Mutations in an antibody Fv directed at Kelch-like protein 15

The target is the BACK domain of human Kelch-like protein 15.

Target sequence (residues cited without a prefix): CAEIMRLLDDFGVNIEGVREKLDTFLLDNFVPLMSRPDFLSYLSFEKLMSYLDNDHLSRFPEIELYEAVQSWLRHDRRRWRHTDTIIQNIRFCLMTPTSVFEKVK

Starting Fv (heavy chain H: and light chain L:, each numbered sequentially): VH: QVQLVQSGAEVKKPGASVKVSCKASGYTFTDHIINWMRQAPGQGLEWMGWINPYNGKTTYADKFQGRVTFTLDTSISTAYMELSRLRSDDTAVYYCARDKGYFFFPFHAFDIWGQGTLVTVSS VL: DVVMTQSPLSLPVTLGQPASISCRSSQSFSESNGDSIVHWYLQKPGQSPQLLIYLVDDRASGVPDRFSGSGSGTDFTLKISRVEAEDVGVYYCMQGTQSPFTFGQGTKLEIK

A model of the two together, with the target as the first chain:
């Protein structure tokens, strides 16, 4: 992903619509992408938080989100100080009307 | 306020067992691993093991394997440590402590400690 | 088992002066990322231990900035820039990389 973003910038591609489509793709594939070192390296705390605010991620089982976050934290020790904020954000998303409905199933 | 409150002091004879309770409040009990330590009089700290309140899994330090059992009652946010076949050198203050990290990613750093429970083993 | 060796074991300090406590591990904590899981605790007289520094150099909540940690490999250090009366107690380092987790033998800080 970081490599793709650099390629888009290098070739002067109009990134307005591409960036929105890329974010949608990353959200759709969030859990499997979090097993890739290049994605973990690219994904800043700020970008992770923006994704975790998205209802789209409530489609994943809670344990899979925790495993993804675990990989992200292990990738860089400086990230560990963010753990409380990340977990609180995941839990806020899981308490939305959509996520409450999924837990009842 | 986040706290761990332990049961009161115990006096036991050699060969007996003791069960120390550790009641958590102010946080979600299943979020954080509970560790147990002890401190003999005038001595340093010794790690005994942990229990994961999310899934009930336990890890015991080899020294205590076979004599110590960690259990939970999640309905009252309480962890228990039972030490059997007590000897005089088990006289110590026993502590429970919370891992600062979450159950899926512990830091092995203990940010909240119980007040300690003195267990005296006298012949 | 990993042995954590503290130095000094007794540390008399004049109020307002700096203090430094060393902790050495018997093994290097060589994980894939080179991460060291080393923590520092203070046990004030008659109290439970309290976390001061975690993960080598991160201050726990409510810990004054006169406390700092550093180190890598086998050598770790806790520093107090200006010792205050409330800093009296026994300081312990701890490794959390390998089971069983092990503490140093403690450093008793006293005011001269």
């Amino acid at each position: 992903c970081a490599e793709i973003m650099r390629l888009l910038d290098d070739f002067g591609v109009n990134i307005e619509g591409v960036r929105e489509k890329l974010d949608t793709f990353l959200l759709d594939n969030f859990v499997p992408l979090m097993s890739r070192p290049d994605f973990l390296s690219y994904l800043s705390f700020e970008k992770l938080m923006s994704y975790l605010d998205n209802d789209h991620l409530s489609r994943f089982p809670e344990i899979e989100l925790y495993e993804a976050v675990q990989s992200w934290l292990r990738h860089d020790r400086r990230r560990w100080r963010h753990t409380d904020t990340i977990i609180q954000n995941i839990r806020f998303c899981l308490m939305t009307p959509t996520s409450v409905f999924e837990k009842v199933k | 306020q986040v706290q761990l409150v332990q049961s009161g002091a115990e006096v036991k004879k050699p060969g007996a067992s003791v069960k120390v309770s550790c009641k958590a409040s102010g946080y979600t009990f299943t979020d954080h691993i509970i560790n147990w330590m002890r401190q003999a009089p005038g001595q340093g700290l010794e790690w005994m093991g942990w229990i994961n309140p999310y899934n009930g899994k336990t890890t015991y330090a080899d020294k205590f394997q076979g004599r110590v059992t960690f259990t939970l009652d999640t309905s009252i946010s309480t962890a228990y440590m039972e030490l059997s076949r007590l000897r005089s050198d088990d006289t110590a203050v026993y502590y429970c402590a919370r891992d600062k990290g979450y159950f899926f990613f512990p830091f092995h750093a203990f940010d909240i400690w119980g007040q300690g429970t003195l267990v005296t083993v006298s012949s | 088992d990993v042995v954590m060796t503290q130095s000094p074991l007794s540390l008399p300090v004049t109020l307002g002066q700096p203090a430094s406590i060393s902790c050495r591990s018997s093994q290097s904590f060589s994980e894939s990322n080179g991460d060291s899981i080393v923590h520092w605790y203070l046990q004030k007289p008659g109290q439970s231990p309290q976390l001061l520094i975690y993960l080598v150099d991160d201050r726990a909540s409510g810990v004054p900035d006169r406390f700092s940690g550093s180190g890598s490999g086998t050598d770790f250090t806790l520093k107090i820039s200006r010792v205050e009366a409330e800093d009296v107690g026994v300081y312990y380092c701890m490794q959390g990389t390998q089971s069983p987790f092990t503490f140093g033998q403690g450093t008793k800080l006293e005011i001269k």

All structures and effects on binding are computational predictions, not measurements.

1. The first step mutates H:phenylalanine 105 to valine and H:phenylalanine 107 to tyrosine, both in CDR-H3. H:Phe105 lies against the target's Gln70, Leu73, Arg74 and Trp80, and H:Phe107 also meets Trp80. The pair is expected to reduce affinity, so the starting design remains the baseline. No reliable pose emerges, and neither mutation can be singled out.

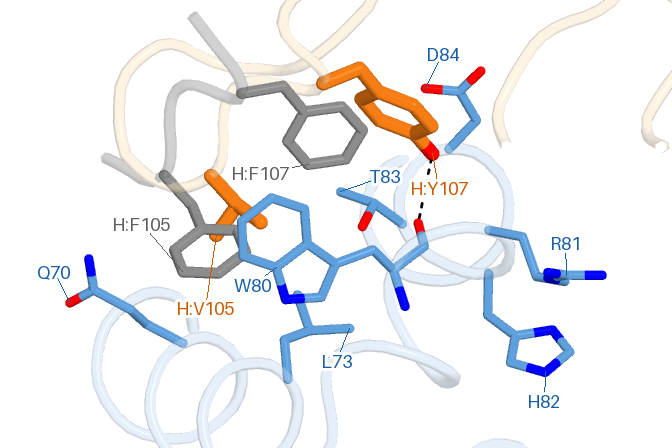
H:phenylalanine 105 to valine and H:phenylalanine 107 to tyrosine, with old side chains gray, new ones orange and target residues, including Leu73 and Trp80, blue. The close-ups each come from a single predicted structure, whose polar contacts are dashed; a bond that most other predictions lack is treated as absent in the text.

2. Next, H:phenylalanine 105 to leucine alters the same contact, alongside L:serine 30 to aspartate at a CDR-L1 position with no stable target partner. The modelled interaction gets slightly stronger, and both mutations are kept. H:Leu105 retains Leu73, Arg74 and Trp80, H:Phe104 now rests against Gln70, and L:Asp30 remains unengaged. Leucine may fit this largely nonpolar patch more easily, although its contribution is not isolated.

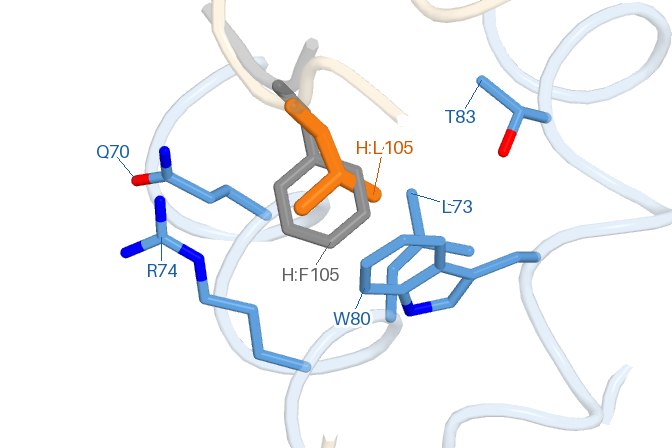
H:phenylalanine 105 to leucine, beside Gln70, Leu73, Arg74 and Trp80.

3. Mutating H:leucine 105 to methionine replaces the branched side chain touching Leu73, Arg74 and Trp80. This is predicted to be harmful and is dropped. The complex cannot be modelled with confidence; possibly the more flexible methionine holds the patch less firmly.

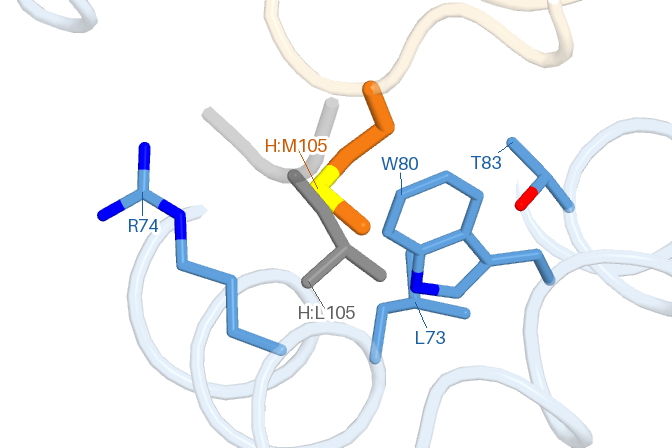
H:leucine 105 to methionine, with Leu73, Arg74 and Trp80.

4. In CDR-H3, H:phenylalanine 104 to threonine changes a residue that contacts Tyr66, Gln70 and Ile87 and hydrogen-bonds to Gln70 through its backbone. The mutation is expected to enhance affinity greatly and enters the baseline. H:Thr104 hydrogen-bonds to Gln70, as does the H:Tyr102 backbone, while H:Leu105 reaches Gln70 and H:Phe107 reaches Thr83. Removing the bulky ring probably lets its neighbours settle against the target's helices.

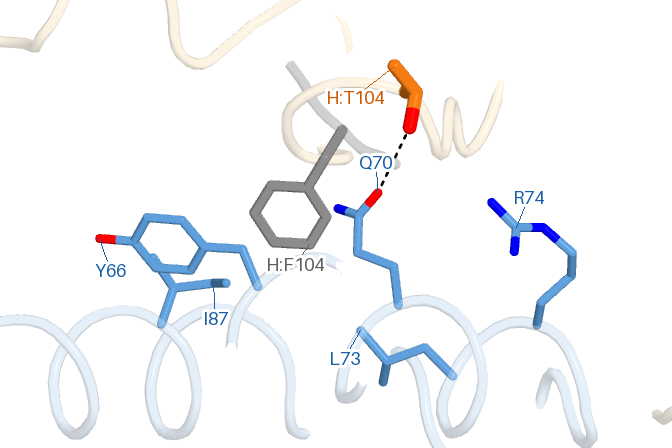
H:phenylalanine 104 to threonine, near Tyr66, Gln70 and Ile87.

5. This step mutates H:tyrosine 102 to leucine. Besides its backbone bond to Gln70, this CDR-H3 tyrosine covers Thr83, Asp84 and Ile87 and hydrogen-bonds to Asp84. The change is predicted to be very damaging, and the baseline stands. There is no dependable pose, but leucine lacks both the flat ring and the hydroxyl that seem to suit this partly polar surface.

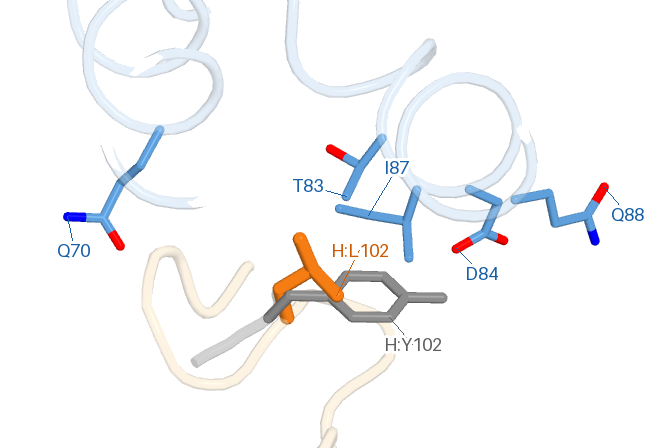
H:tyrosine 102 to leucine, with Thr83, Asp84 and Ile87.

6. The reversion of H:threonine 104 to phenylalanine is paired with L:glutamine 98 to glutamate in CDR-L3. The threonine bonds to Gln70, whereas the glutamine has no lasting contact. The modelled interaction gets much weaker, and neither is kept. H:Phe104 meets Gln70 and Ile87, but H:Tyr102 loses its Gln70 bond and Asp84 packing, and H:Phe103 leaves Tyr66. Since L:Glu98 stays unengaged, renewed crowding by the ring is the likelier cause, consistent with step 4.

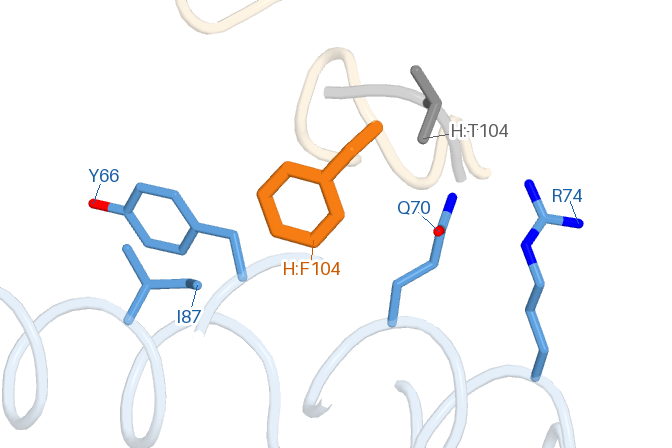
H:threonine 104 to phenylalanine, beside Tyr66, Gln70 and Ile87.

7. In CDR-L2, L:aspartate 57 to asparagine neutralises a residue that initially paired with Arg77 but has no persistent contact in the baseline. Predicted to be slightly helpful, it is carried forward. L:Asn57 also lacks a target partner, though the L:Asp30 backbone gains a hydrogen bond to Arg77. The benefit appears indirect, and the local contacts do not explain it.

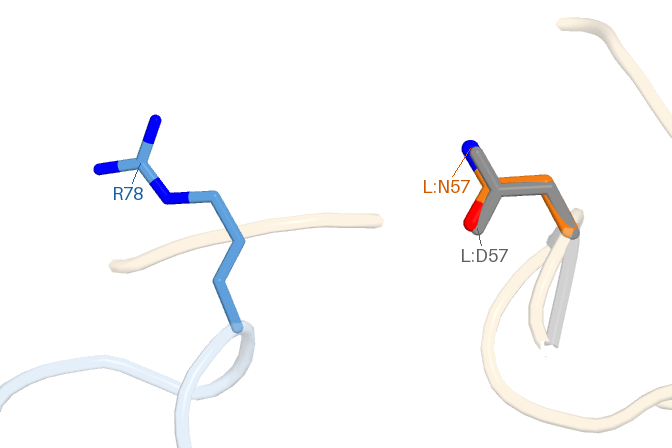
L:aspartate 57 to asparagine, shown with Arg78.

8. H:leucine 105 to tryptophan enlarges the side chain lying among Gln70, Leu73, Arg74 and Trp80. It is expected to reduce affinity sharply, so leucine stays. Tryptophan touches the same four residues, yet the H:Tyr102 bond to Gln70, the L:Asp30 bond to Arg77 and the H:Tyr54 contact with Ile63 disappear. The large indole may displace the surrounding loops.

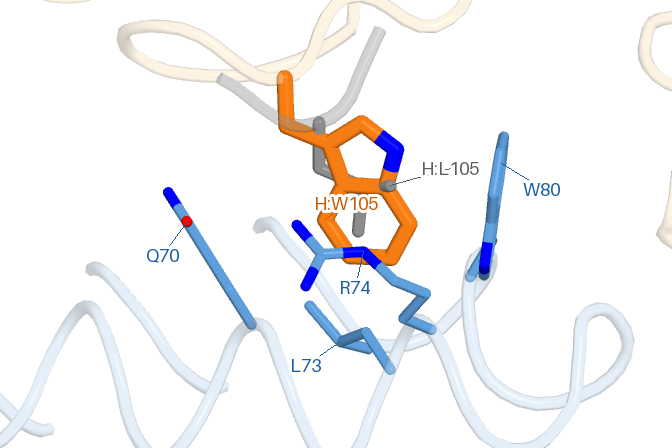
H:leucine 105 to tryptophan, among Gln70, Leu73, Arg74 and Trp80.

9. H:tyrosine 102 to valine shortens the residue engaging Gln70, Thr83, Asp84 and Ile87. The modelled interaction becomes far weaker, and the mutation is discarded. The antibody shifts: H:Val102 touches Pro97, CDR-H1 bonds to Thr98, and the salt bridges to Arg91 and Asp84 break. Together with step 5, this suggests that tyrosine anchors the pose in a way these aliphatic residues cannot.

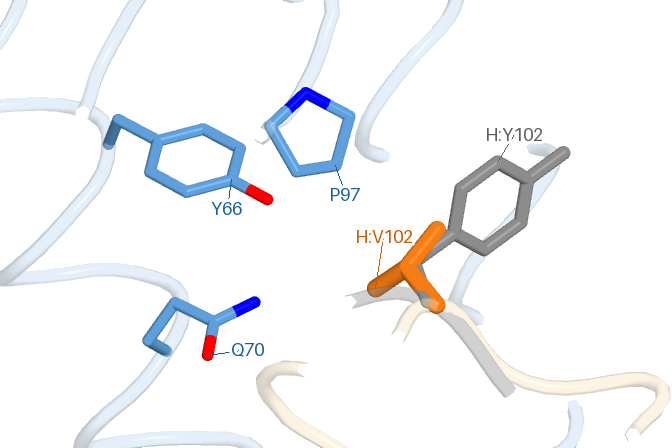
H:tyrosine 102 to valine, with Tyr66, Gln70 and Pro97, and the old binder overlaid on the new pose.

10. Two CDR-H3 mutations follow, H:lysine 100 to histidine and H:threonine 104 to serine. The lysine forms a salt bridge with Asp84, while the threonine now only grazes Gln70 and Arg74. Together they are predicted to be highly damaging and are not retained. No trustworthy pose results. The shorter, mostly neutral histidine would probably forfeit the salt bridge, but serine may also contribute.

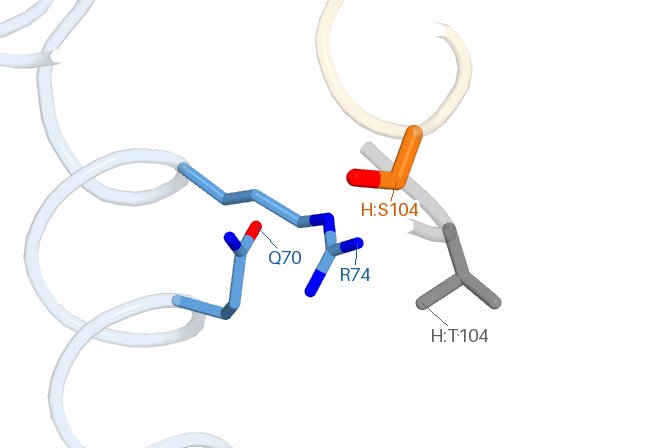
H:threonine 104 to serine, near Gln70 and Arg74.

11. In the same loop, H:phenylalanine 103 to threonine removes a ring resting on Tyr66 and Gln70. A large reduction in affinity is expected, leaving the baseline unchanged. H:Thr103 finds no stable contact, and the links from H:Lys100 to Asp84 and H:Tyr102 to Gln70 are lost. Unlike the ring at H:104, this one seems to brace the loop against the target.

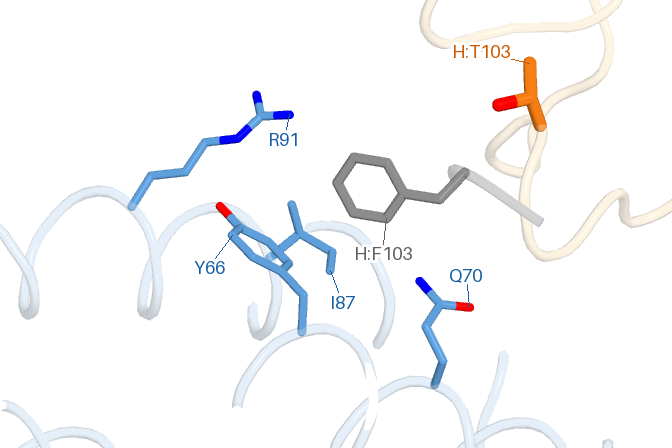
H:phenylalanine 103 to threonine, with Tyr66, Gln70 and Ile87.

12. In CDR-H1, H:aspartate 31 to threonine replaces the salt-bridge partner of Arg91. The mutation is predicted to be harmful and is set aside. H:Thr31 and H:Thr28 lie against Phe92, H:Tyr54 moves from Ile63 to Val100, and CDR-H3 loses packing against Tyr66 and Asp84. The charge pair probably helps keep the antibody in register.

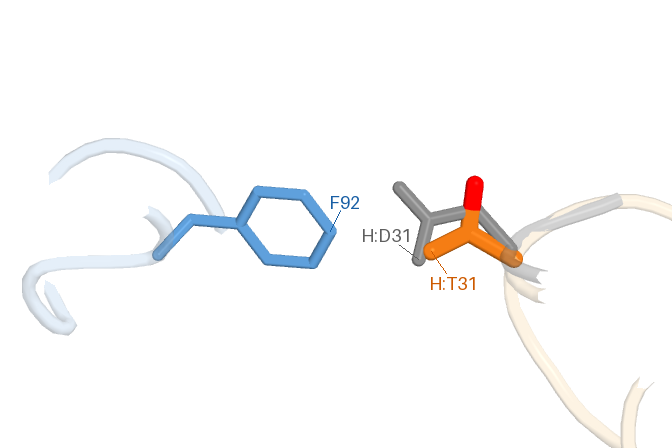
H:aspartate 31 to threonine beside Phe92, with the old binder overlaid on the new pose.

13. H:phenylalanine 107 to tyrosine, now made alone, adds a hydroxyl to the ring contacting Trp80 and Thr83. The modelled interaction weakens greatly, so phenylalanine remains. H:Tyr107 keeps the Trp80 packing and hydrogen-bonds to Thr83 and the Trp80 backbone, but H:Lys100 loses Asp84 and H:Tyr102 loses Gln70. Satisfying the hydroxyl may pull the loop out of place, which could also have contributed in step 1.

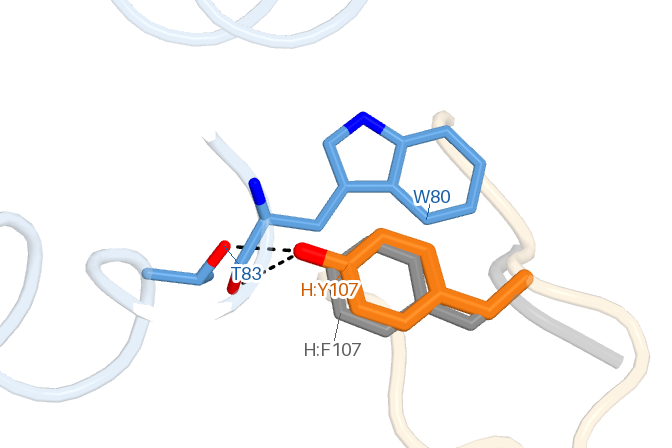
H:phenylalanine 107 to tyrosine, with Trp80 and Thr83.

14. L:glycine 34 to glutamate in CDR-L1 accompanies L:aspartate 58 to glutamine in CDR-L2. The glycine brushes Asp76 and Arg77, and the aspartate forms a salt bridge with Arg81. Expected to reduce affinity, the pair is dropped. L:Glu34 has no consistent partner, L:Gln58 merely rests against Arg81, and L:Asp35 approaches the like-charged Asp76. Lost attraction and added repulsion are both plausible causes, and the mutations cannot be separated.

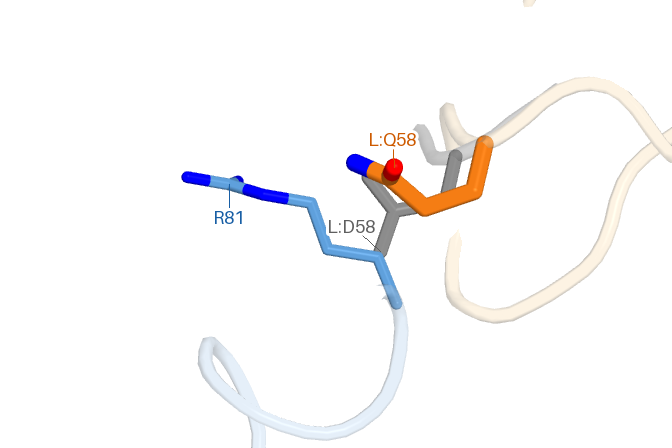
L:aspartate 58 to glutamine, beside Arg81.

15. H:phenylalanine 107 to isoleucine exchanges the ring on Trp80 and Thr83 for a branched aliphatic group. This is predicted to be damaging and is not adopted. H:Ile107 keeps only Trp80, H:Tyr54 leaves Ile63, and the CDR-L1 contacts rearrange. Taken with step 13, this suggests that the site favors a ring's reach without an added hydroxyl.

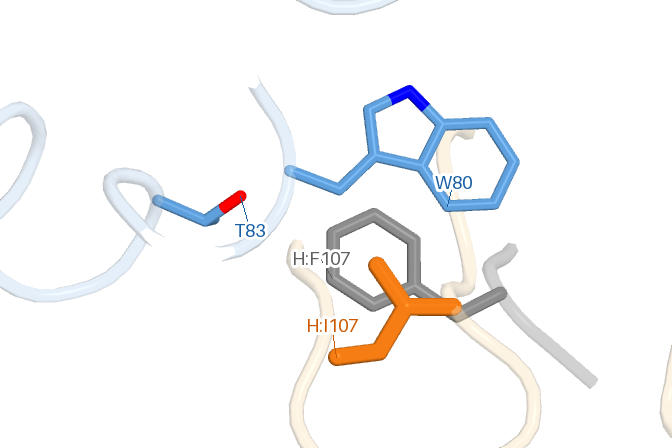
H:phenylalanine 107 to isoleucine, with Trp80 and Thr83.

The best design is the baseline from step 7, combining H:phenylalanine 104 to threonine, H:phenylalanine 105 to leucine, L:serine 30 to aspartate and L:aspartate 57 to asparagine. Its modelled interaction is far stronger than that of the starting Fv, with moderate confidence in the interface.

Final sequence: VH: QVQLVQSGAEVKKPGASVKVSCKASGYTFTDHIINWMRQAPGQGLEWMGWINPYNGKTTYADKFQGRVTFTLDTSISTAYMELSRLRSDDTAVYYCARDKGYFTLPFHAFDIWGQGTLVTVSS VL: DVVMTQSPLSLPVTLGQPASISCRSSQSFDESNGDSIVHWYLQKPGQSPQLLIYLVNDRASGVPDRFSGSGSGTDFTLKISRVEAEDVGVYYCMQGTQSPFTFGQGTKLEIK

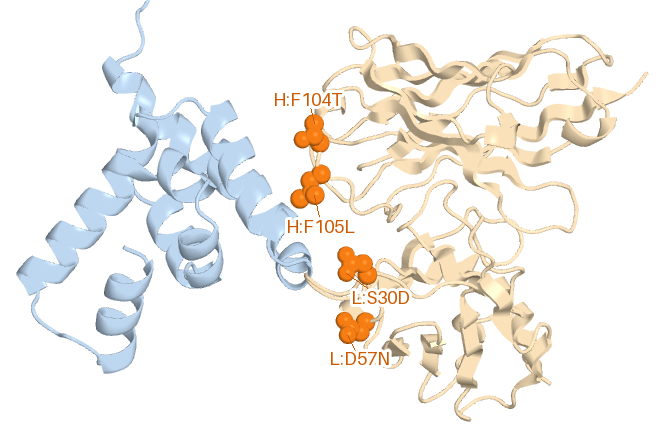
The final complex, with the target pale blue, the binder pale orange and side chains that differ from the start as orange spheres.

Against this target, the predictions favor a CDR-H3 seated closely on the helical surface between Tyr66 and Ile87. That calls for tyrosine at H:102 to pack and bond to Asp84, phenylalanine at H:103 against Tyr66, leucine at H:105 beside Leu73, and phenylalanine at H:107 against Trp80. A small threonine at H:104 appears to give them room. Around this core, they favor complementary charges, with H:Asp31 facing Arg91 and, on less direct evidence, H:Lys100 facing Asp84 and L:Asp58 facing Arg81, while CDR-L1 hydrogen-bonds to Arg77. They disfavor a bulky ring at H:104, methionine or tryptophan at H:105, removal of the rings at H:102, H:103 or H:107, and a hydroxyl at H:107, even though it adds hydrogen bonds.